Mutations in a minibinder against a spider mite RGS domain

The surface covered by the binder was a largely helical face of an RGS domain-containing protein from Tetranychidae, the spider mites. It combined a patch of aromatic and aliphatic side chains, an acidic edge and a proline-rich tail. The binder, a three-helix protein of 90 residues, met it mainly through its first helix. All structures here were predicted, and every outcome was computed from them rather than measured.

Target sequence: MKCPWGRKVFRDFLKCEYSEENILFWLACEDLKNESNPEVIEEKARIIYEDYISILSPKEVSLDSRVREIINKNMVNPSPRTFDEAQLQIYTLMHRDSYPRFINSPMYRKLAQLPSPSRKGSTA

Starting binder: SSSNYSSEEIEVIFQMFFFYQGLLERIEAFLEEGEEDAEENIQQIISAAEETFSEVAETSESPKVAAMALFFLKKFLEEAEELIEEALNQ

Backbone model:
């Protein structure tokens, strides 16, 4: 089974960046970062891998092969940072594809009405 | 829990996710700038997080969305406290 986007199947391509798997994966990675018990870290990392990284999982997130290789190396000795590169890639995809709808939402309007610091110090 | 989120539930969760990140970015920016009213502005951001996520948790007909709202609120408060503590230790 190859990467879902190796074929231009409309369903798989259109859903890679906007799906619950991306959010759930991101949240699981955040949860792992808060762990300090090595046995729990190893267990959670294994669960995250099976649920979201394995190409056999129905909940597989779409990752570049380089990022998948980094994860595979990190799984030899898992740490709270095992999935950092993948988490960033998934966040970037979610932001790119879903953020425009957010800025047109009531929740964004609440954010925009809050105080913000001087723009002079910011570059984004 | 990963099962059976509807398209509507996913959309709200995405909105909460970006809102939570935006709140933290605002707090971090105020802490970096160190303006005299940074503490007051940070408190307004924290209050907005509490109000917004609590409202979603109270009004949502989806138990999954309500639980996620409370999760984002807890996560936001923990991360905001960490950012503030780091700034005070410098």

Each variant was made from the best design so far, and its mutations were carried forward only if it ranked higher. Residues belong to the binder unless identified as the target's.

Y20D replaced a helix 1 tyrosine that only grazed target W26 and E30. The variant was a far poorer predicted binder, and it could not be placed on the target with confidence. A plausible cause was repulsion between the new aspartate and target E30, although aspartate also tends to destabilize helices.

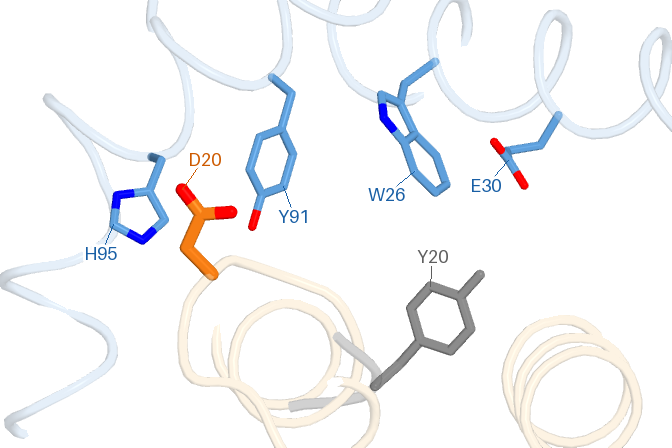
Y20D laid onto the earlier design's pose near target W26 and E30, with the old side chain gray, the new one orange and target residues blue. Only one of the repeated predictions is pictured each time, with dashes for its possible hydrogen bonds; the discussion ignores those that don't recur across predictions.

E33M changed a helix 1 glutamate that lay against target P117 and hydrogen-bonded to the backbone of target S118. The ranking was essentially unchanged. Methionine touched target P117 and R119, while binder E35 took up the backbone hydrogen bond, suggesting that a glutamate at position 33 was dispensable.

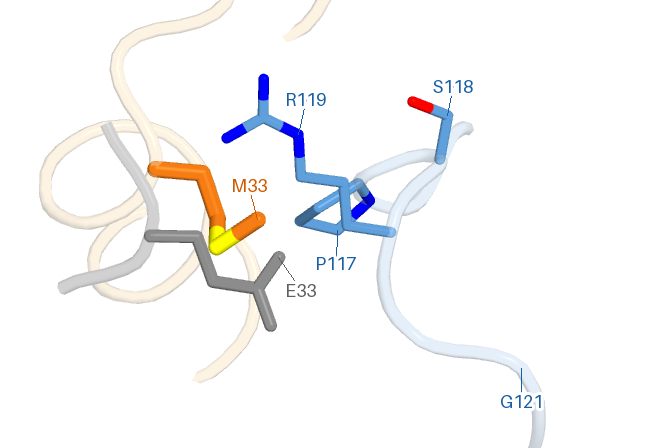
E33M beside target P117, S118 and R119.

F19I+G22E altered the middle of helix 1, where F19 nestled among target F102, M107, K110 and L111, and G22 brushed target L111. This pair came out behind in the prediction. Isoleucine no longer reached target K110, and the glutamate rested on target L111. Either a less complete filling of the patch or a charge against leucine could have been responsible.

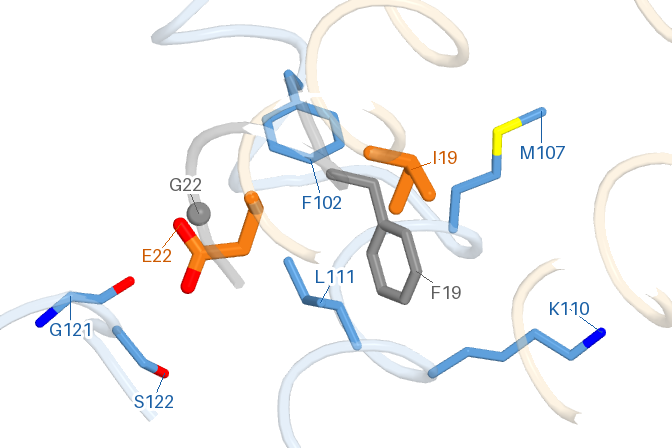
F19I+G22E with target F102, M107, K110 and L111.

In I10Y+Q15I+Q44M, the original I10 contacted target Y18 and E20, Q15 contacted target F102 and S105, and Q44 in helix 2 met target P115. The result was a predicted loss. Y10 lacked the contact with target Y18, I15 added target M107, and M44 stayed on the proline. Salt bridges to target R101 and K110 also disappeared. Tyrosine may have fitted poorly at position 10, but its effect was not isolated.

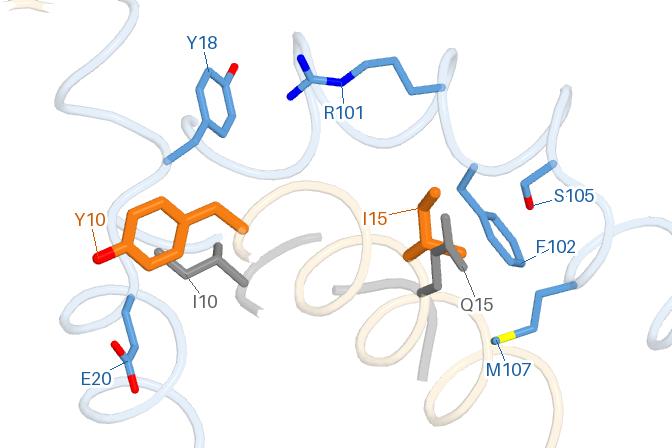
I10Y and Q15I with target Y18, E20, F102, S105 and M107.

F30V+T52K+E55G replaced the ring lying along target P115, S116 and P117, together with two helix 2 residues: T52, which touched target M107, and E55, which formed a salt bridge with target K110. The variant ranked lower. K52 still met target M107, but V30 and G55 had no lasting contact with the target. Losing the ring against the prolines, the salt bridge or both probably contributed.

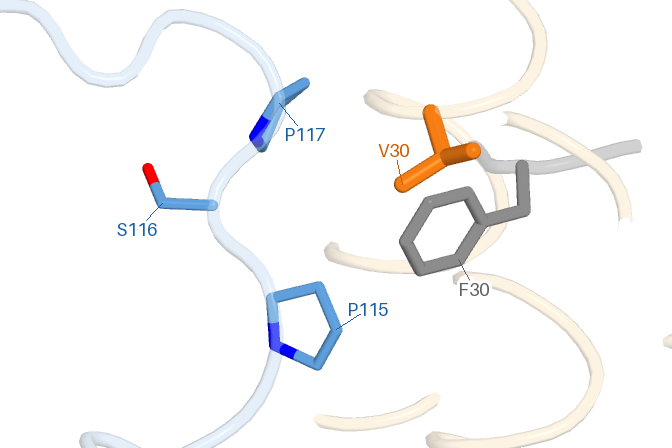
F30V next to target P115, S116 and P117.

F19K+A29M+E35H changed the phenylalanine among target F102, M107, K110 and L111, an alanine against target P117, and a loop glutamate just within reach of target S118. A large predicted loss followed, with no reliable model of the complex. Placing a charged lysine in a hydrophobic patch, close to target K110, seemed the likeliest cause, though the other mutations could not be excluded.

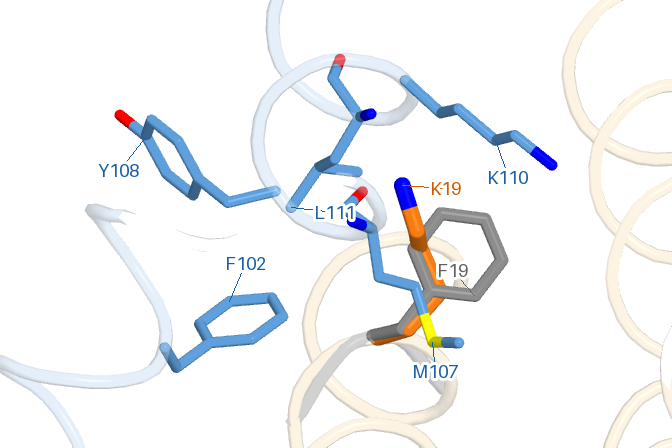
F19K laid onto the earlier design's pose, among target F102, M107, K110 and L111.

Y20K+R26K+E33A involved three helix 1 residues. Y20 skimmed target W26 and E30, and E33 met target P117 and S118. R26 leaned on target L111 and hydrogen-bonded to the target backbone at L111, L114 and P115. The variant came out about level in the prediction. K26 kept the bonds to target L114 and P115 and added one to target S116, A33 still touched the proline, and K20 made no persistent contact. Lysine apparently could stand in for arginine, and position 20 did not seem to require a ring.

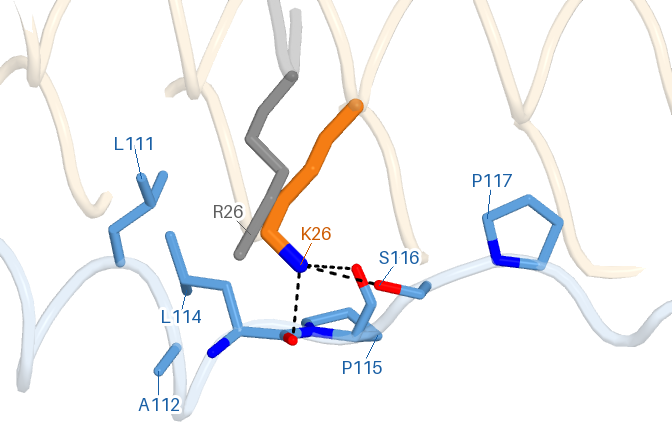
R26K with target L111, L114, P115 and S116.

S2N+Y20I+R26G replaced that same backbone-binding arginine and two residues with marginal contacts, S2 near target E20 and Y20 near target W26 and E30. It ranked far lower and yielded no trustworthy pose. Glycine could not supply the side-chain hydrogen bonds to the target's tail and may have loosened helix 1, but isoleucine at position 20 might also have mattered.

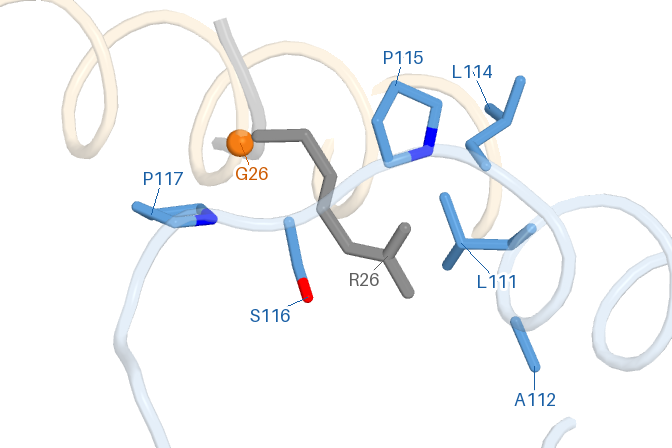
R26G with target L111, L114, P115 and S116.

F17W enlarged a helix 1 ring that sat against target W26, Y91 and M94. This variant was a poorer predicted binder. Tryptophan retained the two aromatic neighbours but lost target M94, which suggested that the bigger ring could not settle into the site as well.

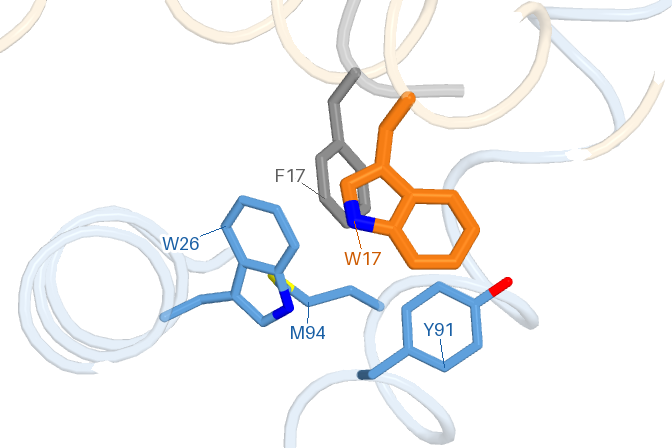
F17W against target W26, Y91 and M94.

F14Y added a hydroxyl to the helix 1 phenylalanine surrounded by target Y18, I23, M94 and S98. It came out ahead in the prediction and became the best design so far. The ring remained against target I23, M94 and S98, and the tyrosine formed a hydrogen bond to the backbone of target S19. The gain probably came from satisfying a polar group at the edge of the site while preserving most of the packing.

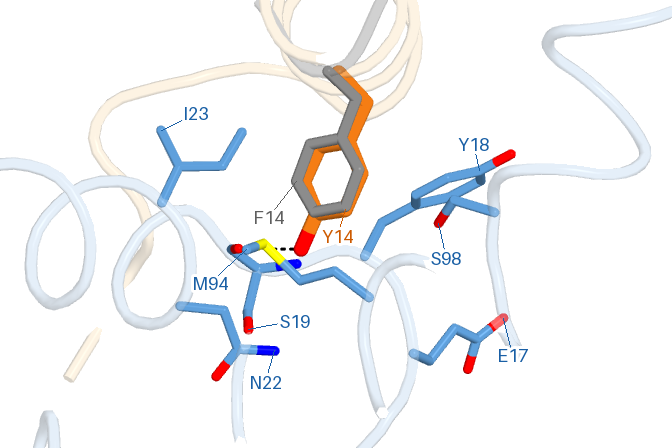
F14Y among target Y18, S19, I23, M94 and S98.

S1I+R26M+V56W was made with Y14 in place. S1 and V56 had only glancing contacts, with target P58 and M107 respectively, whereas R26 bonded to the backbone of the target's tail. The combination ranked lower. M26 touched target L111 and L114 without hydrogen bonds, I1 had no stable partner, and W56 met target M107 as binder M16 lost it. The missing hydrogen bonds offered an explanation consistent with the lysine and glycine variants, although crowding by tryptophan was also possible.

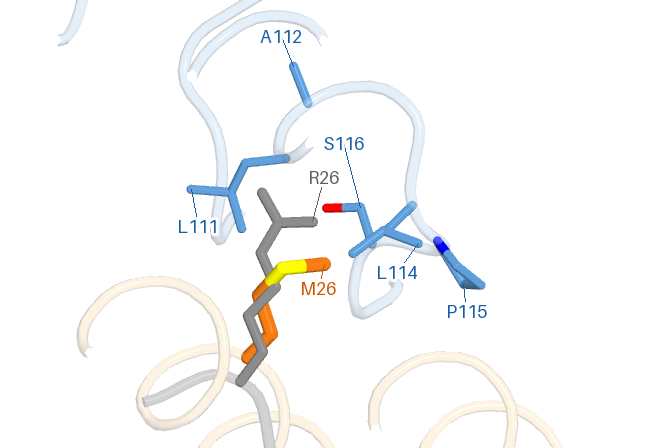
R26M beside target L111, L114 and P115.

E11Y+E33I exchanged glutamates near opposite ends of helix 1. E11 touched target Y18 and formed a salt bridge with target R101, while E33 lay on target P117 and hydrogen-bonded to target S118. The pair gave a predicted gain, and both mutations were kept. Y11 rested against target Y18 and R101, I33 stayed on the proline, and binder E35 took over the bonds to the serine. Since methionine and alanine at position 33 had appeared neutral, the tyrosine's broad ring may have mattered more, but neither mutation was tested alone.

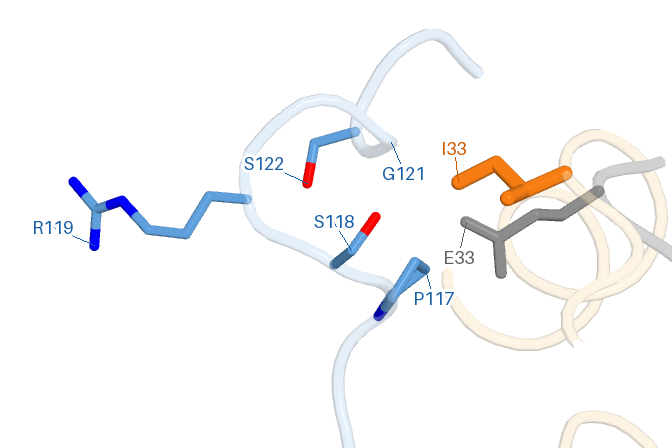
E33I near target P117, S118 and R119.

I10H+Q21M+E25M changed the isoleucine against target Y18 and E20, a glutamine at the fringe of target W26, and a glutamate with no regular target contact. The variant fell behind in the prediction. The binder shifted, with H10 touching target S19 and hydrogen-bonding to target D97, M21 meeting target W26, and M25 remaining free. The new contacts may not have repaid the loss of those from binder S3 and Y5 to target E20 and from Y11 to target Y18.

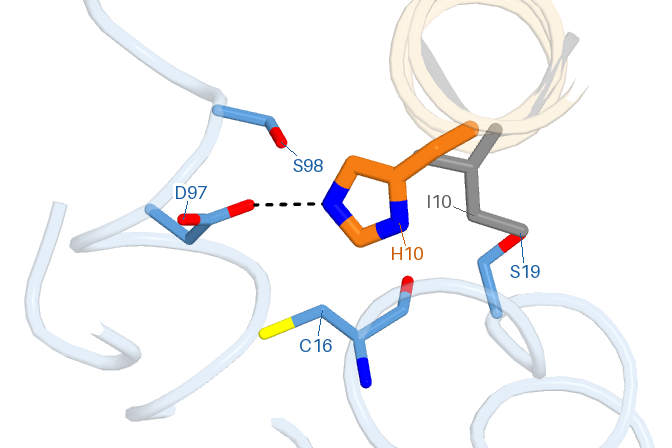
I10H with target S19, D97 and S98, the old binder laid onto the new pose.

Y5Q+E32Q replaced a loop tyrosine that contacted target E20 through both packing and a backbone hydrogen bond, and a helix 1 glutamate outside the interface. The prediction showed no appreciable change. Neither glutamine engaged the target steadily, but Y14 gained a hydrogen bond to target N22 and F18 reached target Y91. Such adjustments may have offset the contacts lost around target E20.

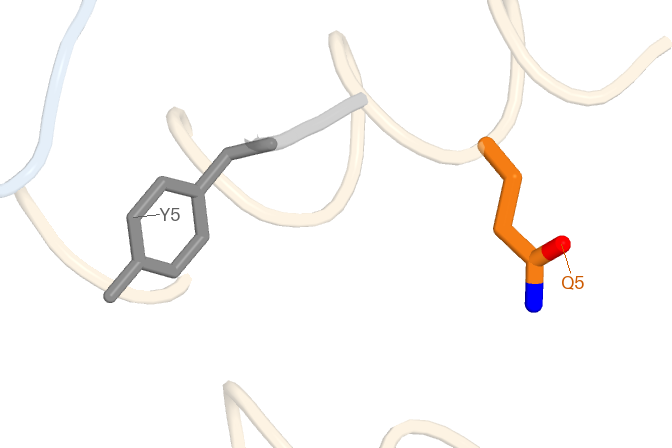
Y5Q, with the old binder laid onto the new pose and no target residue close enough to draw.

F18M substituted a flexible chain for the helix 1 ring seated among target H95, S98, Y99 and F102. The outcome was a predicted loss. Methionine touched the same residues, so the local contacts alone did not explain it, although binder Y11 lost target R101. A flat, rigid ring probably suited these aromatic surroundings better.

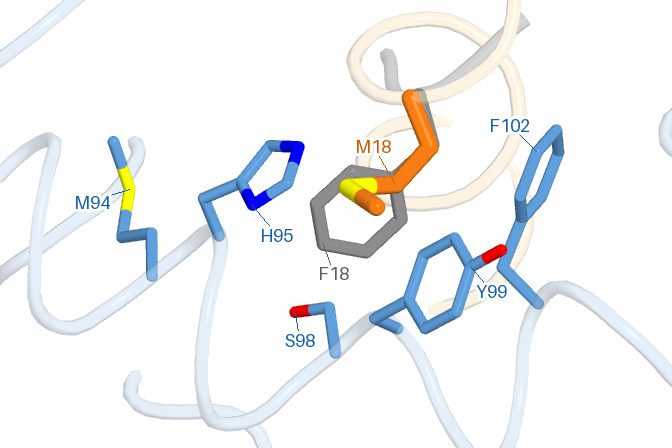
F18M among target H95, S98, Y99 and F102.

F18H+L23I changed the same phenylalanine along with a leucine that lay against target L111. The variant ranked below the best design so far. Histidine kept the ring's neighbours and hydrogen-bonded to target S98, while I23 made only faint contact with target L111 and L114. Binder Y11 again lost target R101. Taken with F18M, this suggested a preference for a hydrophobic ring at position 18, though looser packing at position 23 may have shared the cost.

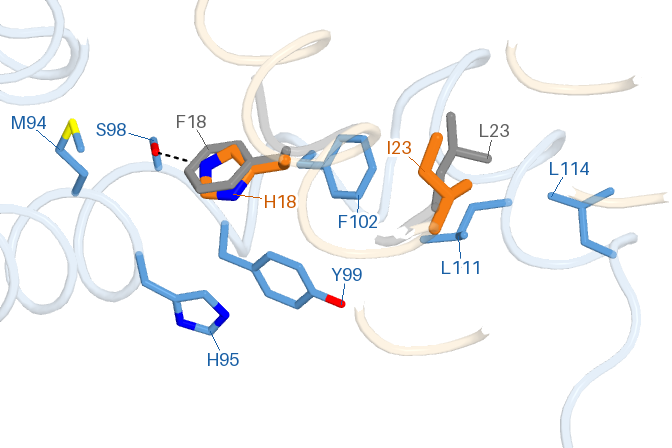
F18H+L23I with target H95, S98, Y99, F102 and L111.

F17M+R26K+V56I replaced the phenylalanine against target I23, W26, Y91 and M94, the arginine bonded to target L111, L114, P115 and S116, and the valine that grazed target M107. The variant was a better predicted binder, and all three mutations were retained. M17 kept the same neighbours, K26 hydrogen-bonded to target L114, P115 and S116 while lying along both leucines, and I56 remained peripheral. Nearby, F18 gained target Y91, although binder K75 lost its salt bridge with target E30. Flexible methionine may have fitted where tryptophan had been too bulky, but the gain could not be assigned to one mutation.

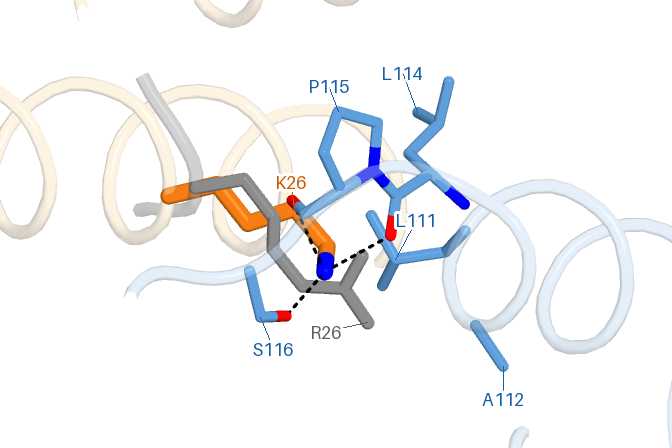
R26K alongside target L111, L114, P115 and S116.

The best design overall carried E11Y+F14Y+F17M+R26K+E33I+V56I. It was a far better predicted binder than the starting design, and its interface was modelled with confidence.

Final binder: SSSNYSSEEIYVIYQMMFFYQGLLEKIEAFLEIGEEDAEENIQQIISAAEETFSEIAETSESPKVAAMALFFLKKFLEEAEELIEEALNQ

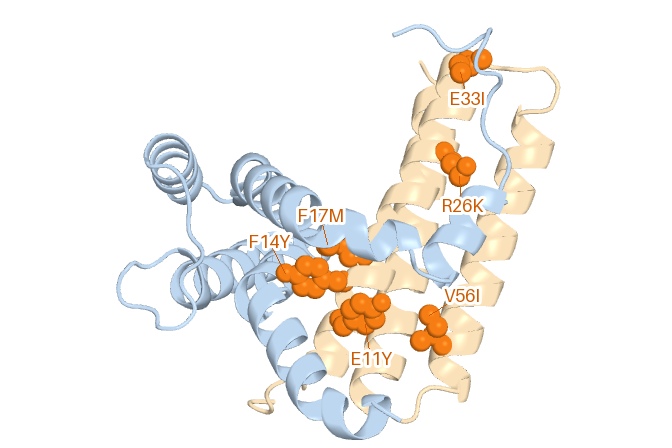
The final complex, with the target pale blue, the binder pale orange and side chains that differ from the start as orange spheres.

Against this target, the predictions favored an interface carried by helix 1. The clearest preferences were tyrosine at position 14, bonding to the backbone of target S19, and phenylalanine at 18, among target H95, Y99 and F102. Combined mutations gave less direct support to isoleucine at 10, tyrosine at 11, methionine at 17 and phenylalanine at 19. Along the target's tail, they favored lysine or arginine at 26 to donate hydrogen bonds and phenylalanine at 30 to cover the prolines, while position 33 accepted varied side chains. The predictions argued against aspartate at 20 near target E30, tryptophan at 17 and methionine at 18, and, less certainly, against a charge at 19 or the loss of a hydrogen-bond donor at 26.